The starting design was a 64-residue, three-helix minibinder set against a tetratricopeptide repeat protein from an unclassified Campylobacter. All structures and binding outcomes here are computational estimates, and none was measured.

Target sequence: MRGKWRNNGVNHALTKANEFMKNFVFCLILCVSAFANTQISGLEKECEAGNLDKCFELATNLENSCDKTKNFEVGAKAIKYYEKICNSDETFFYGACLRLAGIYIRGNCTQKNSAKALKYLKLCCDKEHADNACSVYQRGLASVEHFRSKCKNGEQRACEWLKSNGY

Starting binder: MRFLRDYARMSKEARKRLLELLIDIYKRFGFEPADEFNEEVVKEARRVVKKMIENARELEEELE

Predicted structure:
Amino acid sequence: MRGKWRNNGVNHALTKANEFMKNFVFCLILCVSAFANTQISGLEKECEAGNLDKCFELATNLENSCDKTKNFEVGAKAIKYYEKICNSDETFFYGACLRLAGIYIRGNCTQKNSAKALKYLKLCCDKEHADNACSVYQRGLASVEHFRSKCKNGEQRACEWLKSNGY
Amino acid sequence: MRFLRDYARMSKEARKRLLELLIDIYKRFGFEPADEFNEEVVKEARRVVKKMIENARELEEELE
């Protein structure tokens, strides 16, 4: 009745092979996780040492993550590193300022805030001195002024737009 | 100047991401609460992206 027991040595070997494979896969997962943490720590170290290209690489990785997960802790880090770039004395770093404006427009990495988005659009305009960056800012400014005029004239939806956008 | 060079040599995917960003900005700063001027918003965003790329290329040529 116990005929399926006569190969206990074979079953024992198969069990050991399965546990080896599980341990091997588990070790690979741990090694990949440790490698990923080392790369993130390296980017943070280089960014904080003043390498603004590494700051931008780090911030875009963080932004891509929080755009998908809506994780505001990750978003706060993305904003921190984008602000380091956007507030630097380097000429023509308006890409970081535009990304910051987008973060406050989309609201996936932090709470939506159009007033802060306009702040960063203005910084992009001021740093680039190019008509195209400034035309983006002027459109945002014109939109806010348009809704203010409509709100003053009694259009309640315009007043609600202003309140919900930090005005 | 590296962000300027990145714009001047922007890949098709990077250009798409910039366009989507500007569309989002322009929709938020519309002139009606519905902000459903899709063709006008998209046209304006495309024009701005094109000009940003052209300006970056011109500046890159002057620096080289």
């Amino acid at each position: 009745m116990r005929g399926k027991w006569r190969n206990n040595g074979v079953n024992h070997a198969l069990t050991k092979a399965n546990e080896f494979m599980k341990n091997f896969v588990f070790c690979l997962i741990l090694c990949v996780s440790a490698f990923a943490n080392t790369q993130i720590s390296g980017l943070e170290k280089e960014c904080e040492a003043g390498n603004l290209d590494k700051c931008f690489e780090l911030a875009t990785n963080l932004e891509n993550s929080c755009d998908k997960t809506k994780n505001f802790e990750v978003g706060a880090k993305a904003i921190k590193y984008y602000e380091k770039i956007c507030n630097s004395d380097e000429t023509f770093f308006y890409g970081a300022c535009l990304r910051l404006a987008g973060i406050y427009i989309r609201g996936n990495c932090t709470q939506k805030n159009s007033a802060k988005a306009l702040k960063y659009l203005k910084l992009c305009c001021d740093k680039e001195h190019a008509d195209n960056a400034c035309s983006v800012y002027q459109r945002g400014l014109a939109s806010v002024e348009h809704f203010r005029s409509k709100c003053k004239n009694g259009e309640q939806r315009a007043c609600e737009w202003l309140k919900s956008n930090g005005y | 100047m590296r962000f300027l060079r990145d714009y001047a040599r922007m890949s098709k995917e990077a250009r798409k991401r910039l366009l989507e960003l500007l569309i989002d900005i322009y929709k938020r700063f519309g002139f009606e609460p519905a902000d459903e001027f899709n063709e006008e918003v998209v046209k304006e965003a495309r024009r701005v992206v094109k000009k940003m790329i052209e300006n970056a290329r011109e500046l890159e040529e002057e620096l080289e």

The binder's second helix lay along the target's helices, with Leu21, Leu22, Ile25 and Phe29 facing a largely nonpolar surface that included target Leu98, Ile105, Leu121 and Val136. Its first helix reached target Asp53, Phe93 and Tyr94, and its third touched Tyr94 and Asn132. Below, replaced residues belong to the binder and their contact partners to the target. Each variant was built on and compared with the current lead, initially the starting design.

The first variant changed tyrosine 7, which rested on Tyr94, to leucine, and asparagine 55, which grazed Ala130 and Asn132, to aspartate. Predicted binding was weaker, and no reliable pose emerged. Either the lost ring or the added charge could have been responsible.

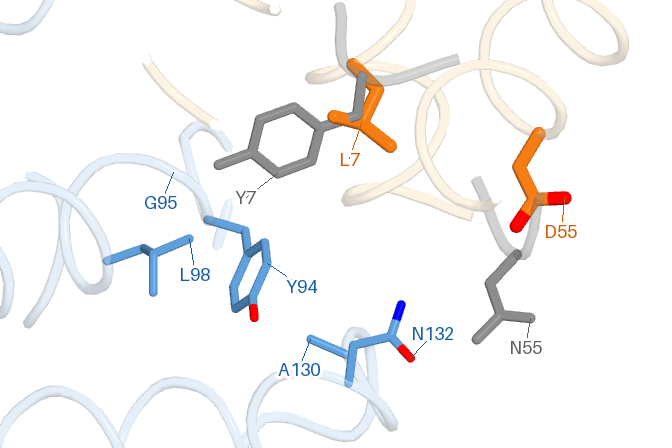
Tyrosine 7 to leucine and asparagine 55 to aspartate near Tyr94 and Asn132, with old side chains gray, new ones orange and target residues blue. Throughout, dashed lines are the polar contacts of just the one model drawn; a bond that most other predictions lack is treated as absent in the text.

Phenylalanine 31, which lay against Ala142, Ser143 and His146, was changed to tyrosine. The modelled interaction was about as strong as before. The binder adopted a different pose, with Tyr31 against Arg106, and the current lead was kept.

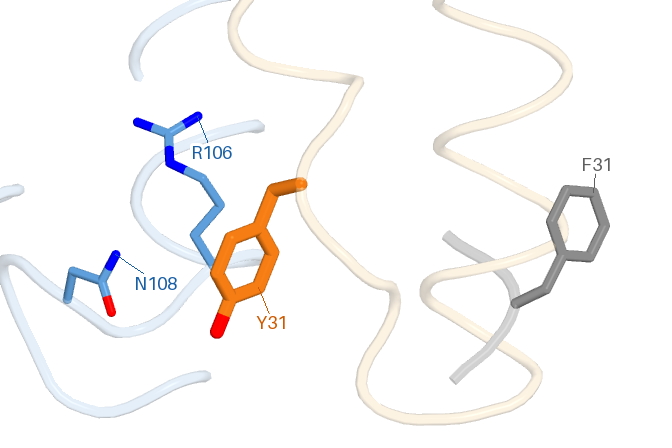
Phenylalanine 31 to tyrosine near Arg106 and Asn108, with the old binder overlaid on the new pose.

Tyrosine 7 to glutamate was paired with phenylalanine 29 to asparagine. Tyr7 had touched Tyr94, while Phe29 had nestled among Ile105, Leu118, Leu121, Gly140 and Ser143. The variant badly underperformed in silico and had no dependable pose. A small amide probably filled the Phe29 pocket poorly, though losing Tyr7 may also have mattered.

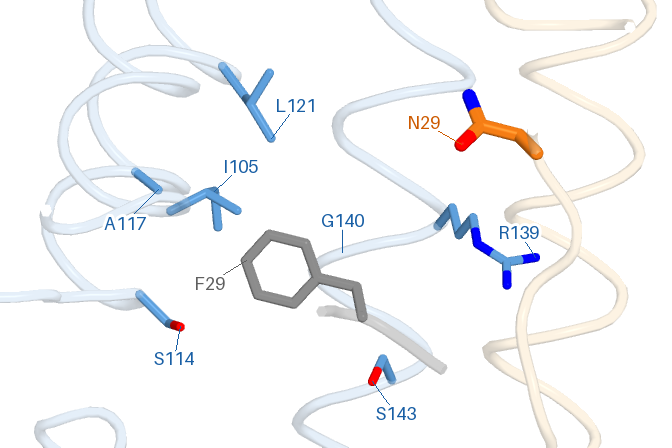
Phenylalanine 29 to asparagine, overlaid on the earlier pose, near Ile105, Leu121 and Ser143.

Another variant changed phenylalanine 31, beside Ala142, Ser143 and His146, to glutamate. Predicted binding was essentially unchanged, and the current lead stayed. In a different pose, Glu31 formed a salt bridge with Arg106 but sat near the like-charged Asp67. The original ring thus appeared dispensable, although rearrangement complicated both comparisons at this position.

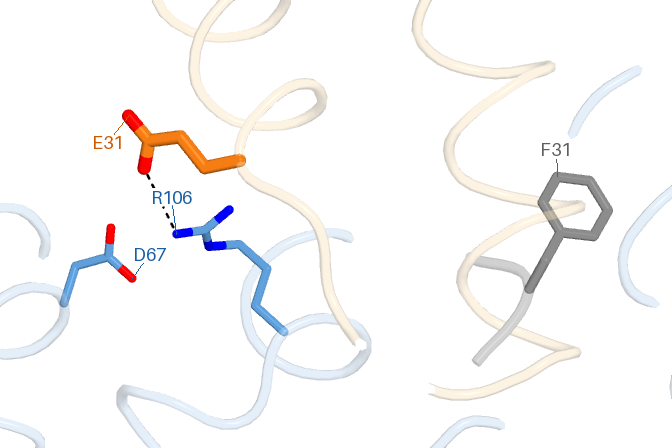
Glutamate replacing phenylalanine 31 near Asp67 and Arg106, with the old binder overlaid on the new pose.

Arginine 28 was changed to asparagine. The arginine had leaned on Ile105 and hydrogen-bonded to its backbone and to Asn165, close to the positive Lys112. The modelled interaction became stronger, and this variant became the current lead. Asn28 kept the Ile105 contact and hydrogen-bonded to Lys112 and Ser114, while binder Ile25 also reached Ile105. A neutral amide plausibly turned a repulsive neighbor into a partner.

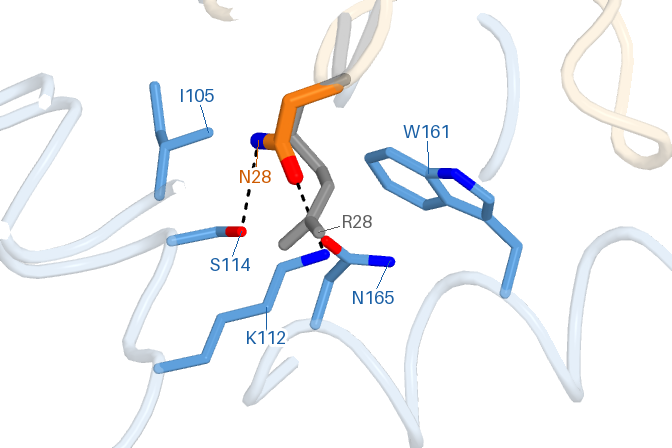
Arginine 28 to asparagine beside Ile105, Lys112 and Ser114.

Leucine 21 to glycine was combined with tyrosine 26 to arginine. Leu21 had contacted Leu98 and Arg99, and Tyr26 had contacted Val136 and Arg139. Predicted binding was far weaker, with no credible pose. Glycine removes packing surface and destabilizes helices, and the new arginine may have been repelled by Arg139.

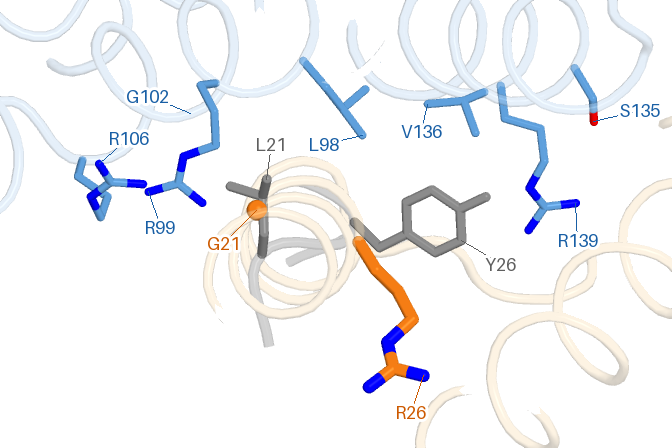
Leucine 21 to glycine and tyrosine 26 to arginine near Leu98, Arg99, Val136 and Arg139.

Proline 33, which sat against Phe147 and Arg157, was changed to alanine. The replacement was predicted to diminish binding. Ala33 found no lasting partner, and binder Tyr26 and Phe29 lost backbone hydrogen bonds to Arg139. In this setting, alanine apparently could not stand in for proline's packing.

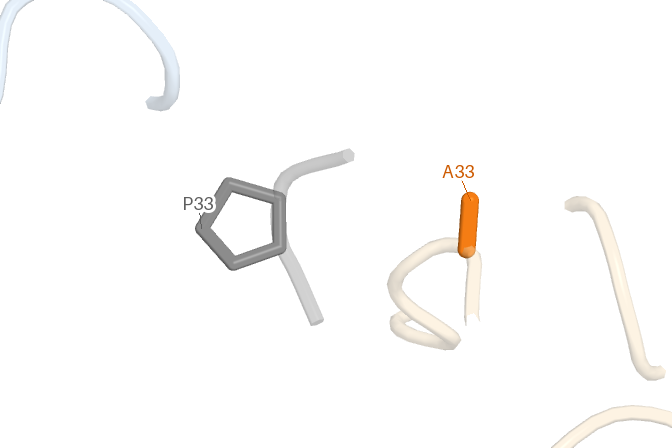
Proline 33 to alanine, with the old binder overlaid on the new pose and no target residue close enough to draw.

Leucine 22, on Leu98 and Val136, was changed to methionine, together with leucine 59, on Phe92, to lysine. The variant performed about equally in silico and was not adopted. Both new residues kept those partners, suggesting that their flexible chains supplied similar nonpolar surface.

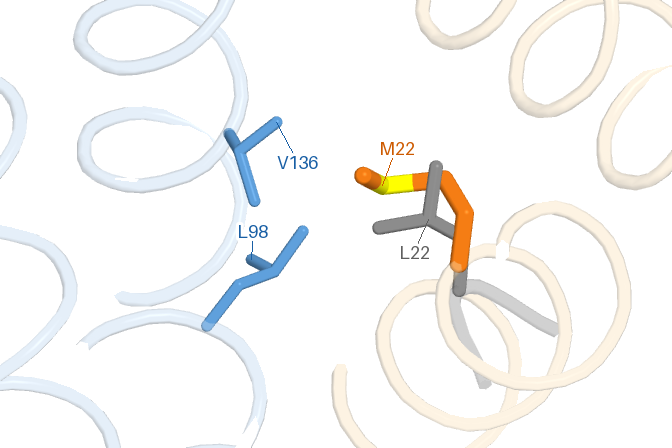
Leucine 22 to methionine beside Leu98 and Val136.

Leucine 21, next to Leu98 and Arg99, was changed to phenylalanine, along with tyrosine 26, next to Val136 and Arg139, to arginine. The modelled interaction became much weaker and gave no trustworthy pose. Arg26 had now accompanied large losses with both a small and a bulky residue at position 21. That made it the shared suspect, although it was never tested alone.

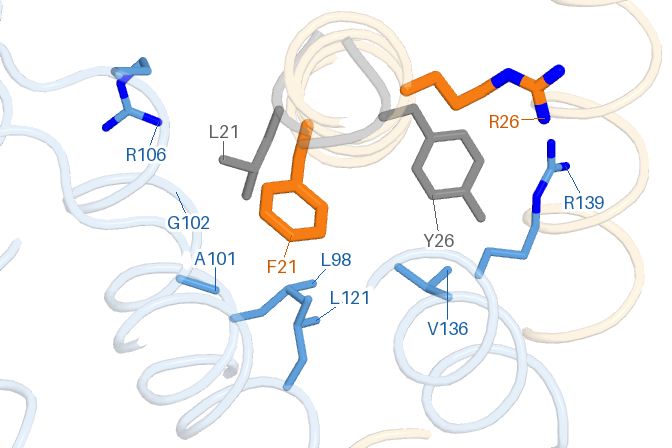
Leucine 21 to phenylalanine and tyrosine 26 to arginine near Leu98, Val136 and Arg139.

Isoleucine 25 to valine was paired with leucine 63 to lysine. Ile25 had touched Ile105 and Leu121, and Leu63 had touched Phe92. The pair underperformed in silico. Val25 retained its partners, but Lys63 had none that persisted. Reduced nonpolar packing at either site could explain the decline.

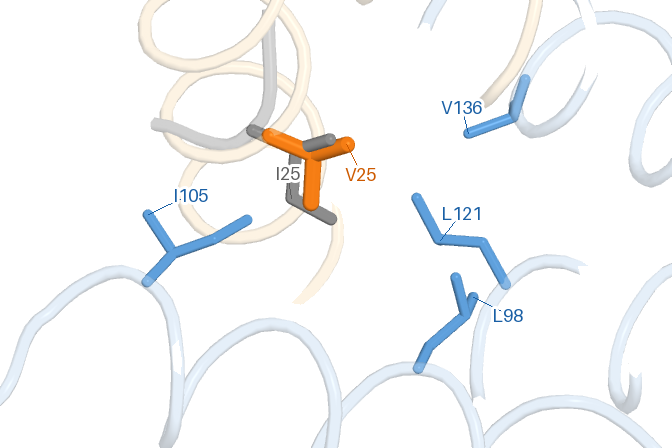
Isoleucine 25 to valine near Leu98, Ile105, Leu121 and Val136.

Phenylalanine 3, lying on Phe56, Phe92, Phe93 and Gly95, was changed to tryptophan, and lysine 51, on Asn132, to histidine. Predicted binding held about level, so the current lead remained. Trp3 kept the aromatic partners but not Gly95, and His51 still met Asn132. The larger ring seemed to fit without adding anything.

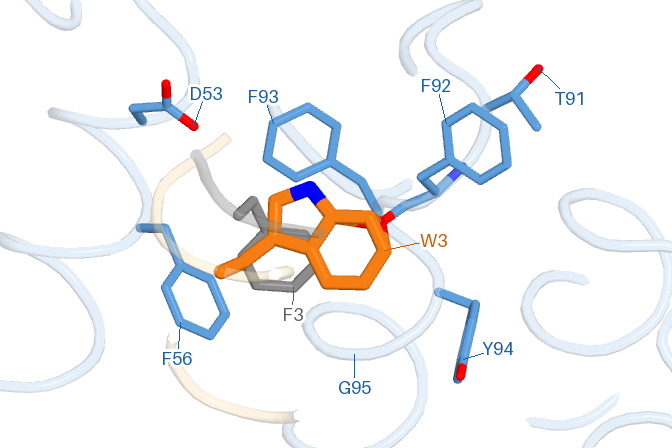
Phenylalanine 3 to tryptophan near Phe56, Phe92 and Phe93.

Isoleucine 25, against Ile105 and Leu121, was next changed to tyrosine. This was predicted to diminish binding sharply, and no convincing pose remained. A long ring with a polar tip was probably a poor match for this compact, nonpolar site.

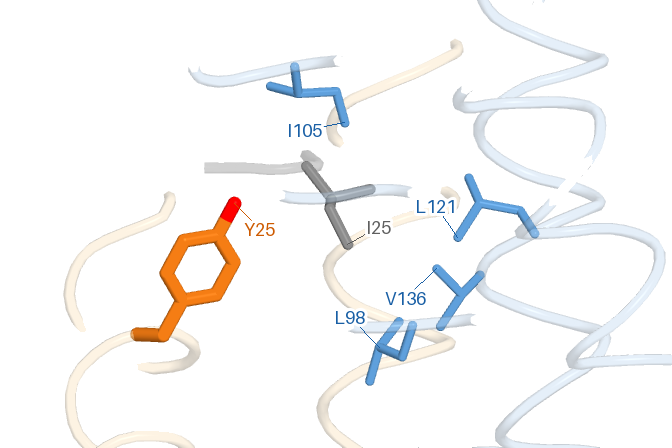
Isoleucine 25 to tyrosine, overlaid on the earlier pose, near Leu98, Ile105, Leu121 and Val136.

Glycine 30 to alanine was combined with proline 33 to alanine. Gly30 had made a backbone hydrogen bond to Ser143, and Pro33 had touched Phe147 and Arg157. Predicted binding was far stronger, making this the current lead. In a shifted pose, Ala30 met Arg139, while Ala33 packed against Ser143 and His146 and hydrogen-bonded to His146 through its backbone. Binder Leu18 gained Tyr94 and Leu98, and binder Phe3 left Phe56 and Phe93 for Glu128. Since Ala33 alone had been unfavorable, the gain evidently required Ala30, by itself or in combination. Alanine favors helices more than glycine or proline does, so the pair may have steadied the end of the second helix.

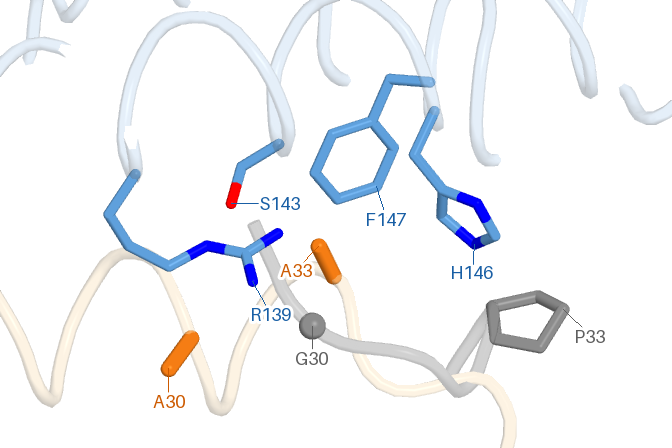
Alanines replacing glycine 30 and proline 33 near Arg139, Ser143, His146 and Phe147, with the old binder overlaid on the new pose.

Leucine 22, now surrounded by Leu98, Asn132, Ala133 and Val136, was changed to isoleucine. The modelled interaction weakened greatly. Ile22 kept only Leu98, the pose moved, and binder Leu18 lost Tyr94 and Leu98. Methionine had been tolerated in the earlier pose, so branching close to the backbone was the likely difficulty.

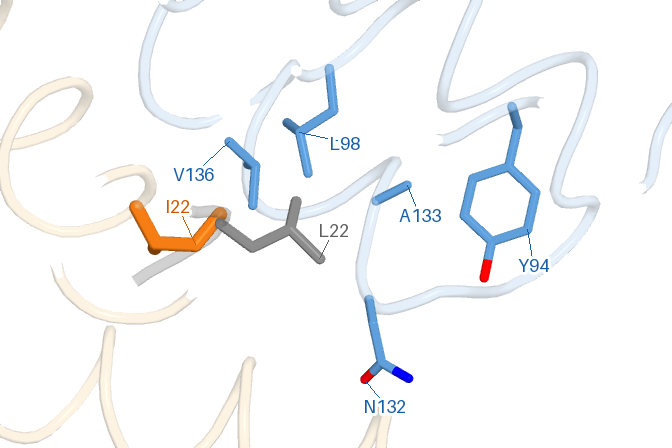
Leucine 22 to isoleucine near Leu98, Asn132, Ala133 and Val136.

Alanine 14 to glutamate was paired with arginine 17 to glutamine; neither old residue had a persistent partner. The variant outperformed the current lead in silico and replaced it. Gln17 hydrogen-bonded to Arg99, which Glu14 only brushed, and binder Ile25 regained Ile105. Making this face less positive probably suited Arg99, though the two contributions were not separated.

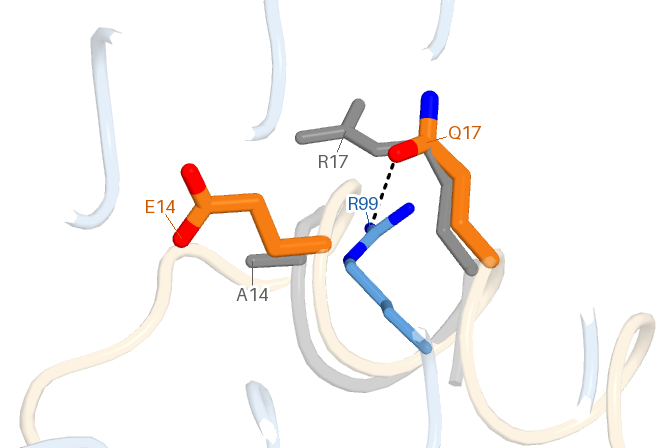
Alanine 14 to glutamate and arginine 17 to glutamine beside Arg99.

Glutamate 32 was changed to leucine and methionine 52 to histidine. Glu32 had formed a salt bridge with Lys112, hydrogen-bonded to Trp161 and touched Phe147, while Met52 had lain on Asn132 and Val136. Predicted binding was much weaker. In a displaced pose, Leu32 touched Phe147 and Trp161 without polar bonds, and His52 only skimmed Asn132 and Ser135. Losing either the charge pairing or the methionine packing could have been costly.

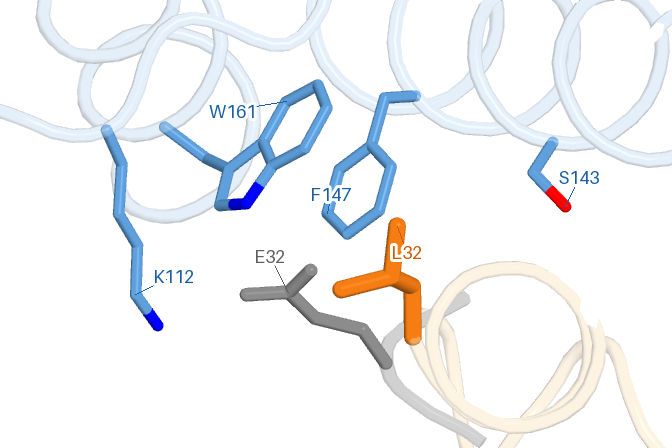
Glutamate 32 to leucine near Lys112, Phe147 and Trp161.

Glutamate 32, the partner of Lys112, Phe147 and Trp161, was changed to aspartate, and valine 48, which had no steady partner, to glutamine. These replacements were predicted to diminish binding severely. The pose shifted, Asp32 held no stable contact, and Gln48 hydrogen-bonded to Ser135. Aspartate may have been too short despite its charge, but Gln48 could also have displaced the binder.

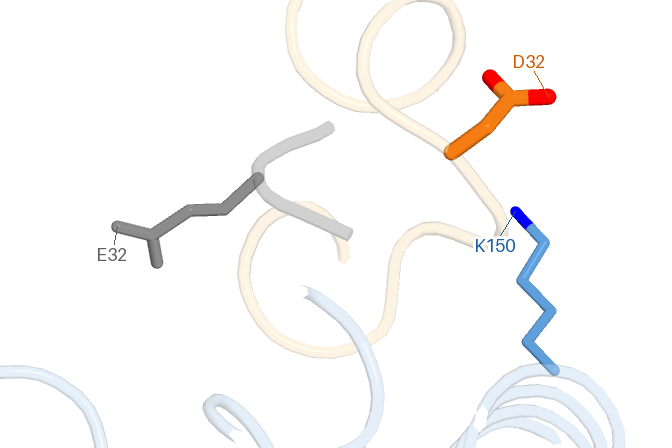
Glutamate 32 to aspartate near Lys150, with the old binder overlaid on the new pose.

Alanine 30, by then only lightly touching Arg139 and Ser143, was returned to glycine, alongside a change of the unengaged valine 48 to glutamine. The variant underperformed by a wide margin in silico. Gly30 grazed Ser143 and Gln48 grazed Ser135, while the first helix lost contacts with Thr91, Glu128 and Ala130 as the pose shifted. This fitted a helix-steadying role for Ala30, but Gln48, shared with the preceding variant, was also suspect.

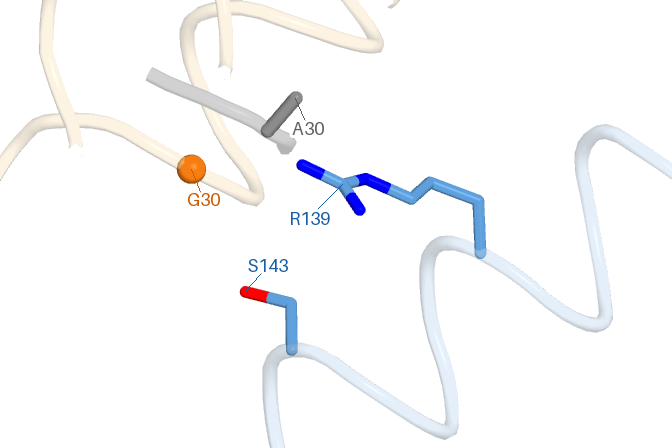
Alanine 30 to glycine near Arg139 and Ser143.

Leucine 18 to tryptophan was combined with phenylalanine 29 to tyrosine. Leu18 had touched Tyr94, Leu98 and Arg99, and Phe29 had occupied the pocket lined by Ile105, Leu118, Leu121 and Val136. The modelled interaction became far weaker. Tyr29 hydrogen-bonded to Ser114 but lost Leu121, Val136 and Arg139. Trp18 exchanged Arg99 for Gly95, and binder Gln17 lost its bond to Arg99. Extra bulk at either site may have disturbed the fit.

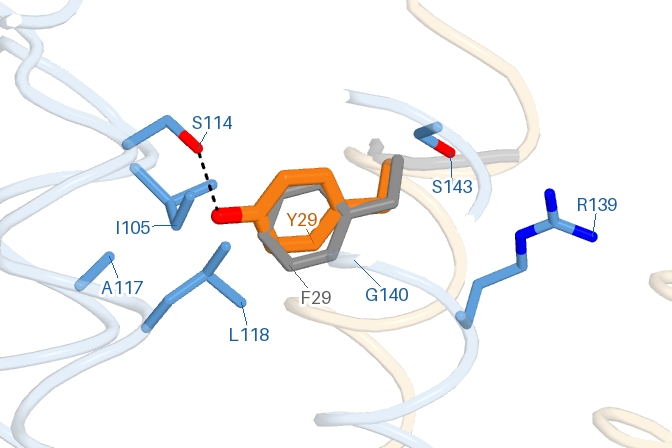
Phenylalanine 29 to tyrosine near Ile105, Ser114, Leu118 and Ser143.

The best design overall carried alanine 14 to glutamate, arginine 17 to glutamine, arginine 28 to asparagine, glycine 30 to alanine and proline 33 to alanine. Its interface was confidently modelled, and its predicted binding was far stronger than that of the starting design.

Final binder: MRFLRDYARMSKEERKQLLELLIDIYKNFAFEAADEFNEEVVKEARRVVKKMIENARELEEELE

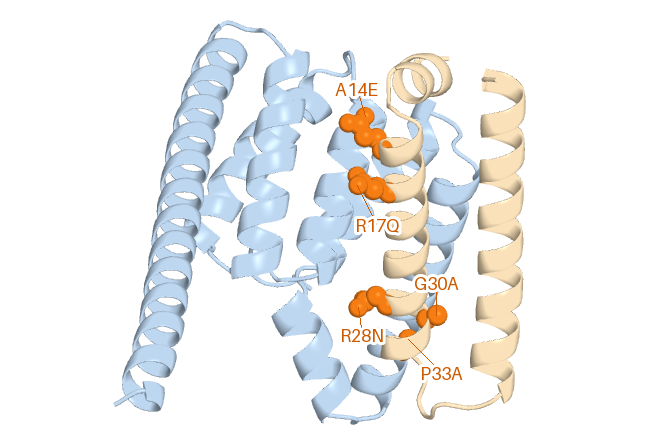
The final complex, with the target pale blue, the binder pale orange and side chains that differ from the start as orange spheres.

The predictions favored a closely fitted nonpolar face on the binder's second helix: leucines at 18, 21 and 22 around target Leu98, isoleucine at 25 against Ile105 and Val136, and phenylalanine at 29 in the pocket by Leu118 and Leu121. Alanines at 30 and 33 were favored as a pair. Around this core, the models preferred neutral amides at 17 and 28 facing target Arg99 and Lys112, and a glutamate at 32 long enough to reach Lys112 and Trp161. Binder Phe3 on target Tyr94 and Met52 on Asn132 and Val136 supported the flanks.

The clearest replacements to avoid, in these predictions, were isoleucine at 22, tyrosine at 25, and alanine at 33 while glycine remained at 30. Arginine at 26, glutamine at 48 and departures from Phe29 or Glu32 also looked unfavorable, though each was seen only alongside another replacement. More broadly, the models favored preserving the shape of the core and keeping positive charge away from the target's nearby arginines and lysines.